# A minibinder against a Pseudonocardiaceae amidase

The target is an amidase from Pseudonocardiaceae, or possibly one domain of it. Its site is built mostly from loops, with aromatic rings and a proline flanked by charged side chains.

Target sequence: MRIAITLAAAAIALSACGMPDQDSDQGADGSPQAAPTTETTTSAPATAQTTEKPRSTPSAGTKQVRIVDFVFEPGDITVPVGTTVVWQQLDDSTHTVDFDDGEKSGDMAKGDTYRHTFDTPGKYPYLCFYHPRMTGTVTVTG

Starting binder, 72 residues: PLRFRLAGMTKKELKKEIMREIDKVIAPVKKAAMDEARRAGASPEEQDEIYRAFKEINLSVLDAIDEIVDAL

A model of the two together, with the target as the first chain:
Amino acid sequence: MRIAITLAAAAIALSACGMPDQDSDQGADGSPQAAPTTETTTSAPATAQTTEKPRSTPSAGTKQVRIVDFVFEPGDITVPVGTTVVWQQLDDSTHTVDFDDGEKSGDMAKGDTYRHTFDTPGKYPYLCFYHPRMTGTVTVTG
Amino acid sequence: PLRFRLAGMTKKELKKEIMREIDKVIAPVKKAAMDEARRAGASPEEQDEIYRAFKEINLSVLDAIDEIVDAL
């Protein structure tokens, strides 16, 4: 049985050009203030050695999220800038990872993965297109 | 809370099973509609309108499932 879907979508929205906001700006003069010289007092030589090396090798950050039983697990994560998040689809139903900013994984079947690297700090809420109450958030700190 | 038993399922389990069955229909229909729109030369804005229409349908379907199952 073939269902011919005839989409008569004819909403041509003529968008008006955005009107620029008018800025009322007034130049404000700040007077510089000169400060006199400060004196420095030095005392007491001290010999102390500290041999602590900072640990500077966070591995290239990867964070995993499971898609299972109609949830994203974990649903809310916080990661630093540069982290790659990997969604692993483990559910029998079709799911997606659709961000509010328009980034989308496409349809994911069981066994699929979707990867996204976050290089700008911010909050990135997302949902599944088929199950819009299936939600999550990536918080990126920088 | 009152558990409803239909074939040994809770209401939560029944909603999930209904969602699984409905997904078998909705996903191919959405894919067919998006593929047809692209083949017909729909603009990115027109494709986004179709996507949003299906999202609204999906929300309405989820609301209907909740209402029907909660009334059992």

The binder presents helices 2 and 3 to a target loop made of Phe129, Tyr130, His131, Pro132 and Arg133. Helix 2 also reaches the target's Asp69 and Phe70, and helix 3 its Asp98 and Leu127. Each variant is made from the best design so far, called the reference, and compared with it. All structures and binding effects here are computed estimates that experiments would have to confirm.

## The helices along the aromatic loop

Tryptophan in place of binder Ala27, with glutamine in place of Asp66, compromises predicted affinity. In the reference, Ala27 lies against target Tyr130 and Asp66 forms a salt bridge with target Arg133. The variant cannot be placed reliably, so crowding and a lost charge pair are only possible causes.

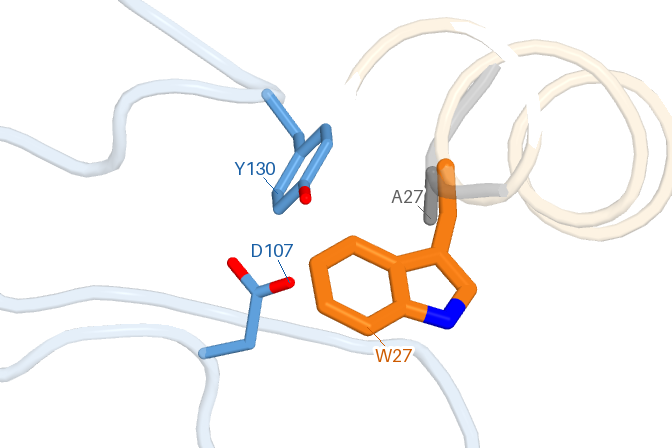
Tryptophan (orange) in place of binder Ala27 (gray), with target Asp107 and Tyr130 (blue). These views use one predicted model apiece and draw its polar contacts as dashes; the description keeps to bonds found in a majority of the models.

For leucine in place of Ala33 and alanine in place of Asn58, the computed result is a loss relative to the reference. Ala33 has no lasting partner, whereas Asn58 hydrogen-bonds to the backbone of target Phe129 and touches Tyr130 and Pro132. Alanine cannot supply that bond, though the variant's pose is uncertain and either replacement could be responsible.

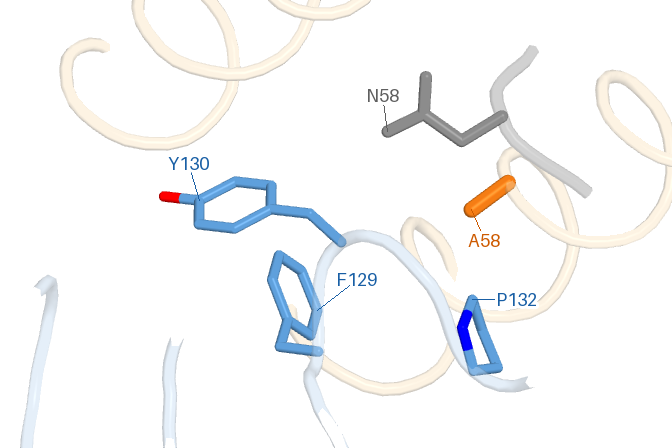
Alanine in place of binder Asn58, with target Phe129, Tyr130 and Pro132.

Lysine in place of Arg20, with leucine in place of Ile57, strengthens modelled binding. Arg20 pairs with target Asp69 and Asp91 and rests on Phe70; the lysine pairs with target Asp92 instead. Position 57 makes no steady contact in either form. These contacts do not explain the gain. Both replacements enter the reference.

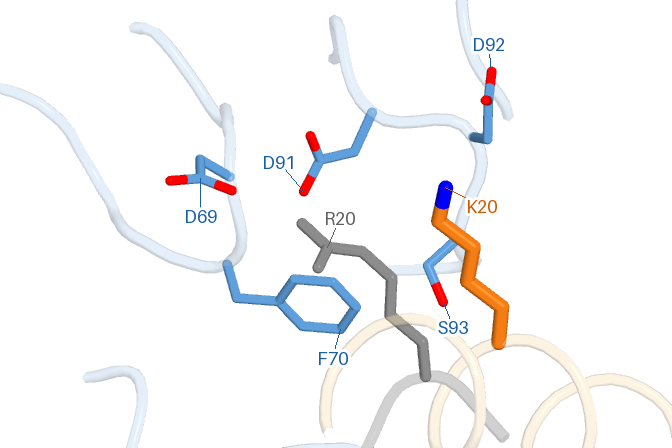
Lysine in place of binder Arg20, with target Asp69, Phe70, Asp91 and Asp92.

Histidine in place of Asn58 is predicted to favor complex formation, and it is carried forward. The ring keeps contact with target Pro132 but gives up Tyr130 and the bond to the Phe129 backbone. As the binder shifts, its Lys30 bonds to that backbone, its Lys31 meets Tyr130 and its Met19 meets Arg133. Binder Lys16 and Met19 leave target Phe70, and binder Asp23 loses its bond to target Ser93. The gain belongs to histidine, perhaps through this reseating.

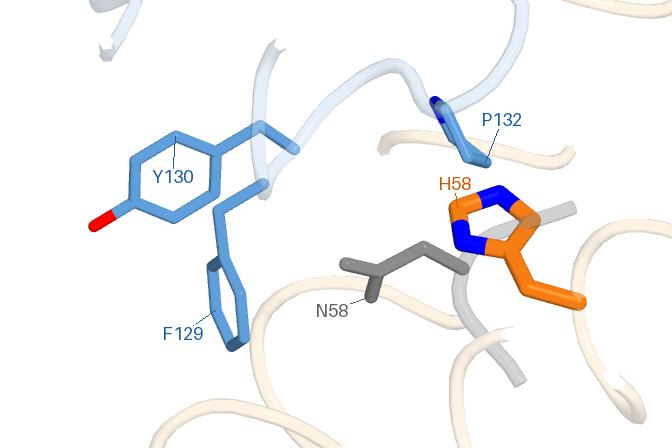
Histidine in place of binder Asn58, with target Phe129, Tyr130 and Pro132.

## The flanks at target Arg133 and Asp98

With tryptophan in place of Met19 and valine in place of Ala33, binding drops in the model. Tryptophan lies against target Arg133 as methionine does, and position 33 still has no steady partner. The pose moves, but the contacts reveal no clear cause.

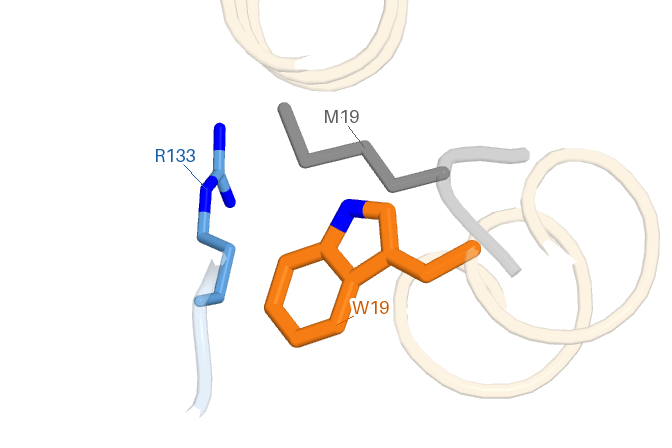
Tryptophan in place of binder Met19, with target Arg133.

The binder next receives tyrosine in place of Glu46 and methionine in place of Tyr51. The predicted outcome is a steep decline, without a dependable pose. Glu46 has no steady partner, but Tyr51 hydrogen-bonds to target Asp98 and nestles against Lys104 and Phe129. Methionine has neither hydroxyl nor ring, making it the likelier cause.

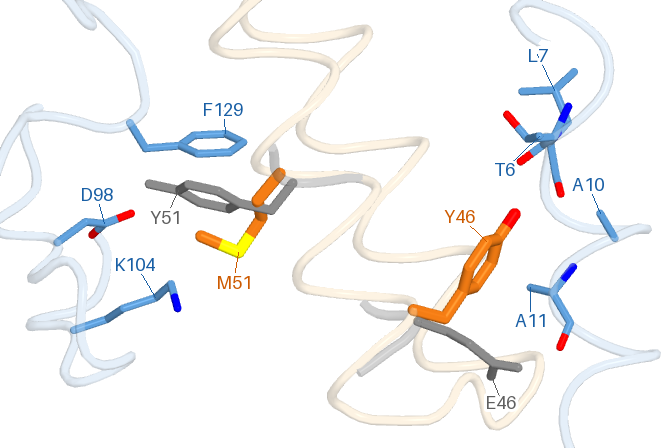
Methionine in place of binder Tyr51 and tyrosine in place of Glu46, with target residues including Asp98, Lys104 and Phe129.

Alanine in place of Leu59, with glutamate in place of Asp63, severely compromises computed affinity. Alanine loses leucine's contact with target Pro132. Glutamate keeps the negative charge, yet in the shifted pose neither it nor binder Asp66 pairs with target Arg133. Conserving a charge does not guarantee conserving its salt bridge.

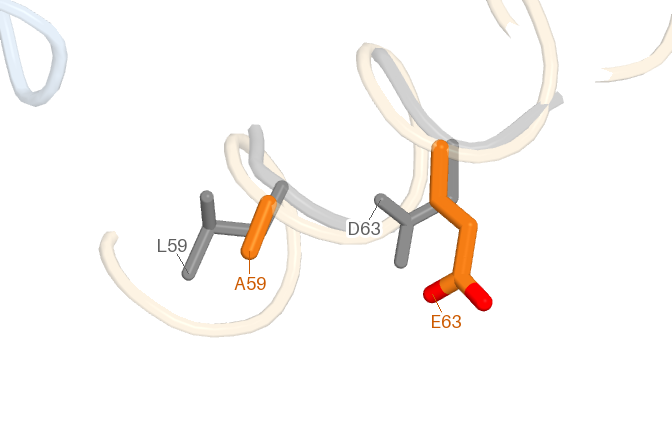
Alanine in place of binder Leu59 and glutamate in place of Asp63.

For methionine in place of His58 and leucine in place of Asp63, the prediction is a large loss. No trustworthy pose emerges. The variant removes both a ring that meets target Pro132 and a carboxylate that pairs with target Arg133, and either could matter.

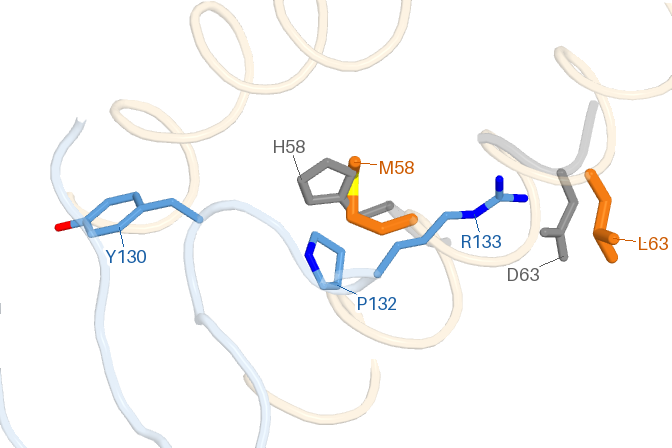
Methionine in place of binder His58 and leucine in place of Asp63, with target Tyr130, Pro132 and Arg133.

Tyrosine in place of Lys16, with threonine in place of Tyr51, greatly weakens modelled binding and leaves the pose unresolved. Tyrosine cannot reproduce lysine's salt bridge to target Asp69. Threonine has a hydroxyl, but is probably too short to span target Asp98, Lys104 and Phe129 as Tyr51 does.

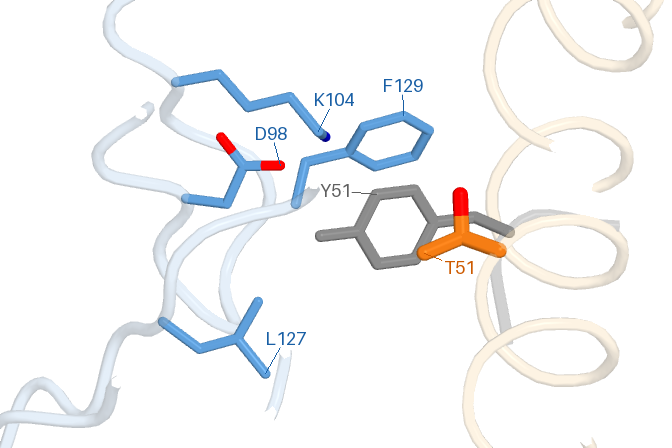
Threonine in place of binder Tyr51, with target Asp98, Lys104, Leu127 and Phe129.

## Around target His131 and Pro132

Glutamate in place of Asp23, with tryptophan in place of Glu46, is expected to disfavor complex formation. The longer acid keeps contact with target His131 and adds a hydrogen bond to it, while position 46 remains unengaged. The binder shifts, however, and its Met19 leaves target Arg133. An added hydrogen bond need not improve the whole interface.

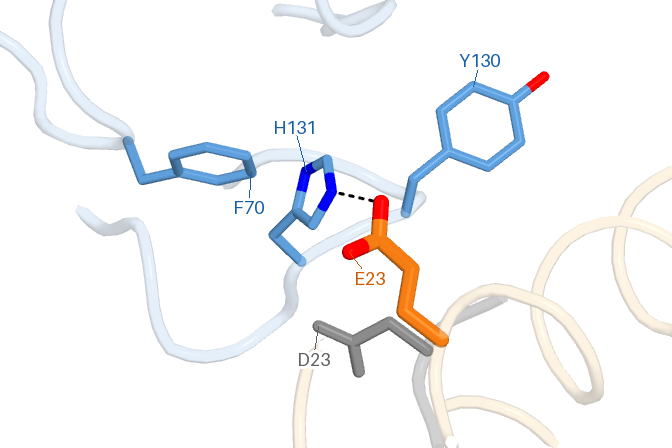
Glutamate in place of binder Asp23, with target Phe70, Tyr130 and His131.

With histidine in place of Ile22, binding drops sharply in the model. Neither residue steadily touches the target, yet target Arg133 loses its contact with binder Met19 and its backbone hydrogen bond with binder Leu62. A polar ring may disturb the packing that holds the binder's helices in position.

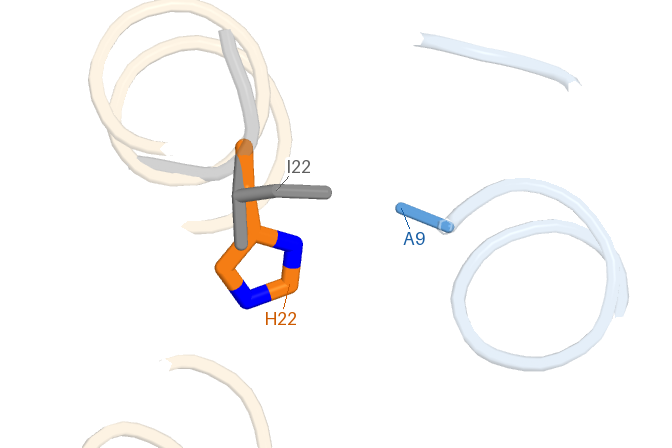
Histidine in place of binder Ile22, with target Ala9.

Another variant carries serine in place of Ala40 and methionine in place of Leu59. Predicted binding is essentially unchanged, and the reference stays. Position 40 remains without a partner. Methionine keeps target Pro132 and also reaches Arg133, but binder Lys20 loses a contact with target Phe70, and binder Leu62 its backbone bond with Arg133. These effects may cancel.

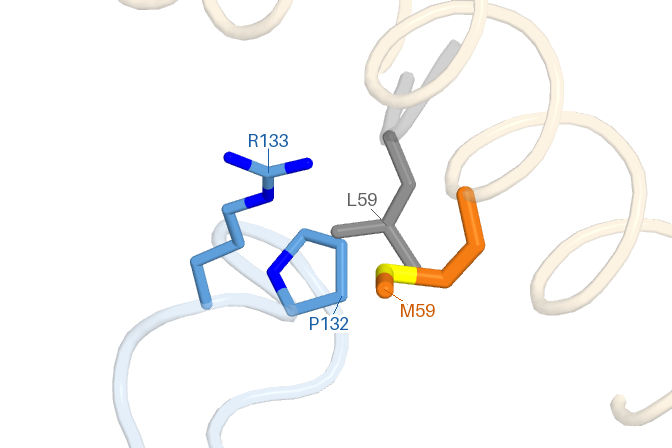
Methionine in place of binder Leu59, with target Pro132 and Arg133.

Tryptophan in place of Met19, lysine in place of Pro44 and asparagine in place of His58 together cut computed affinity severely. Positions 19 and 58 still meet target Arg133 and Pro132 respectively, and 44 has no steady contact. The pose shifts and binder Leu62 loses its backbone bond with Arg133. This agrees with the earlier preference for histidine, without isolating it.

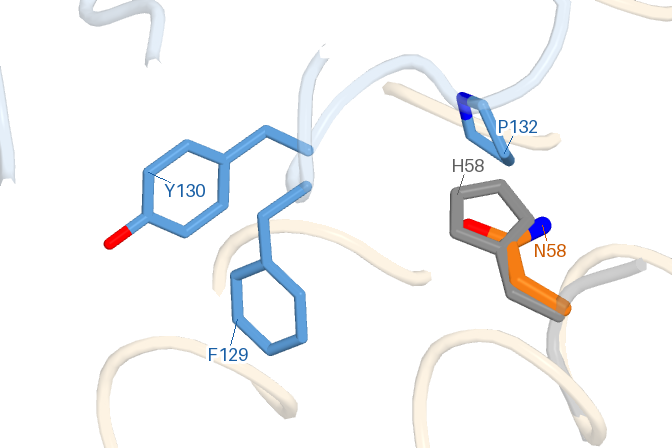
Asparagine in place of binder His58, with target Phe129, Tyr130 and Pro132.

For alanine in place of Asp23, lysine in place of Pro44 and methionine in place of Phe54, the computed result is a gain, and all three are kept. Where Asp23 rests against target His131, alanine only grazes it and Tyr130. Lys44 brushes target Gly102, and position 54 has no steady contact before or after. Binder Lys16 and Met19 return to target Phe70, and Lys16 bonds to the backbone of target Asp69. This may outweigh contacts lost with target Tyr130, Pro132 and Arg133, but no single replacement can be credited.

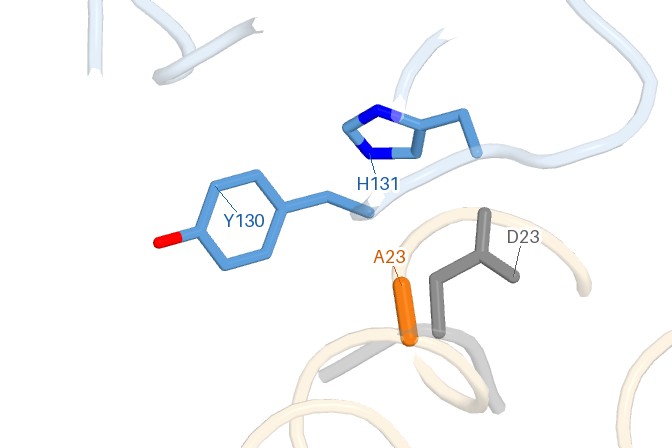
Alanine in place of binder Asp23, with target Tyr130 and His131.

## The surface of target Leu127, Phe129 and Tyr130

Serine in place of Lys30, lysine in place of Glu46 and arginine in place of Lys55 weaken predicted binding. Arginine keeps target Leu127 and adds Phe129 and Pro132, while position 46 stays unengaged. Serine loses the bond to the Phe129 backbone, which binder His58 takes up. The cost may lie elsewhere: binder Lys16 loses its backbone bond to target Asp69, Met19 its contact with target His131, and Lys31 its salt bridge with target Asp107.

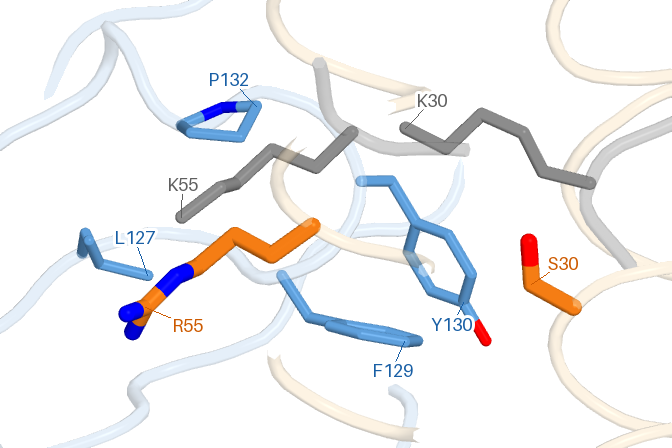
Arginine in place of binder Lys55 and serine in place of Lys30, with target Leu127, Phe129, Tyr130 and Pro132.

Leucine in place of Ala27, with threonine in place of Glu46, is predicted to strongly disfavor complex formation. Leucine still meets target Tyr130 and threonine finds no partner, but helix 2 loses contacts with target Asp69, Phe70 and His131. As with tryptophan earlier, extra bulk at 27 may keep the helix from seating closely.

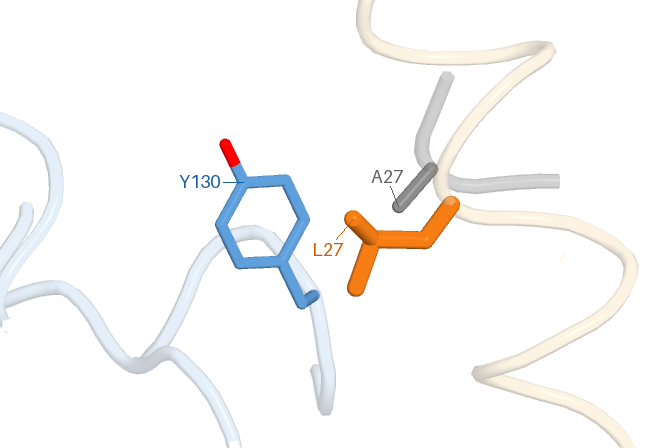
Leucine in place of binder Ala27, with target Tyr130.

With threonine in place of Lys44 and leucine in place of Tyr51, modelled binding falls steeply. Position 44 loses only a glancing contact with target Gly102. Leucine retains target Phe129 but loses Asp98 and Lys104, and helix 2 again sheds contacts. Hydrophobicity alone seems insufficient at 51.

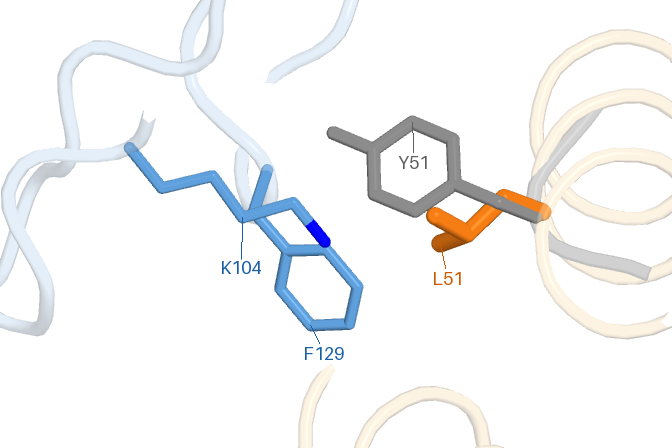
Leucine in place of binder Tyr51, with target Lys104 and Phe129.

The binder then receives methionine in place of Ile26 and isoleucine in place of Lys55. The predicted outcome is an improvement, and both are kept. Position 26 has no steady partner either way, while Ile55 keeps target Leu127 and adds Pro132. Binder Lys31 also regains target Tyr130, and Leu59 reaches target Arg133. A branched hydrocarbon plausibly suits the nonpolar patch better than lysine, though methionine may contribute indirectly.

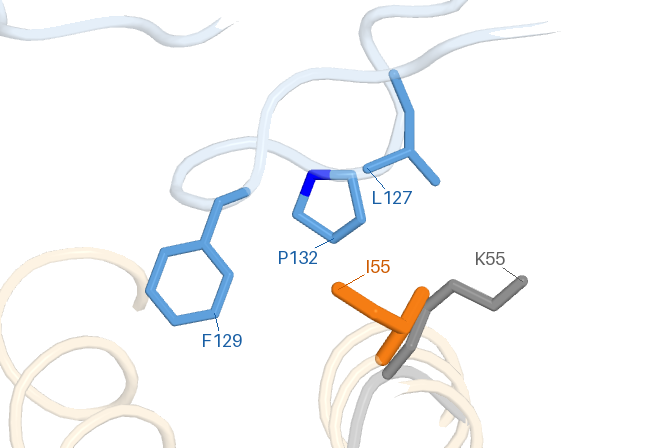
Isoleucine in place of binder Lys55, with target Leu127, Phe129 and Pro132.

## The whole interface

This last variant is the best overall, with a confidently modelled interface and far better predicted binding than the start. It carries Lys20, Ala23, Met26, Lys44, Met54, Ile55, Leu57 and His58.

Final binder: PLRFRLAGMTKKELKKEIMKEIAKVMAPVKKAAMDEARRAGASKEEQDEIYRAMIELHLSVLDAIDEIVDAL

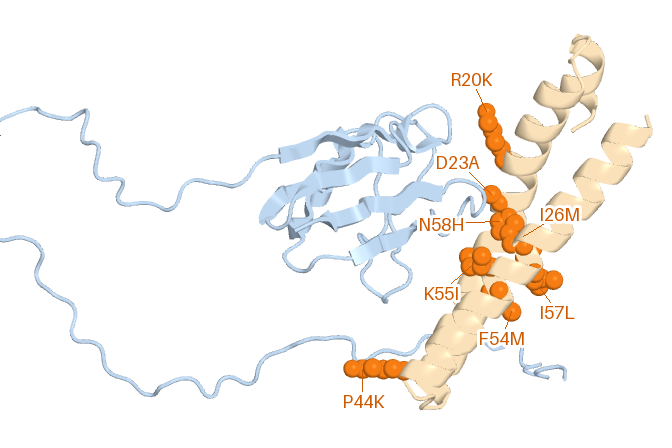
The final complex, with the target pale blue, the binder pale orange and side chains that differ from the start as orange spheres.

On binder helix 3, the predictions favor tyrosine at 51, offering a hydroxyl to target Asp98 and a ring to Lys104 and Phe129. They favor histidine at 58 and sizeable nonpolar side chains at 55, 59 and 62 over target Leu127, Pro132 and Arg133, with aspartates at 63 and 66 answering the arginine's charge.

On helix 2, the favored design has lysines at 16, 30 and 31 for target Asp69, the Phe129 backbone and Asp107 respectively. Its Met19 and Lys20 cover target Phe70, and small residues at 23 and 27 lie near target His131 and Tyr130.

The predictions argue against histidine at 22, even though it makes no steady target contact. With less certainty, because the replacements come in combinations, they also argue against large side chains at 27, tryptophan at 19, alanine at 59, and giving up Tyr51 or Asp63.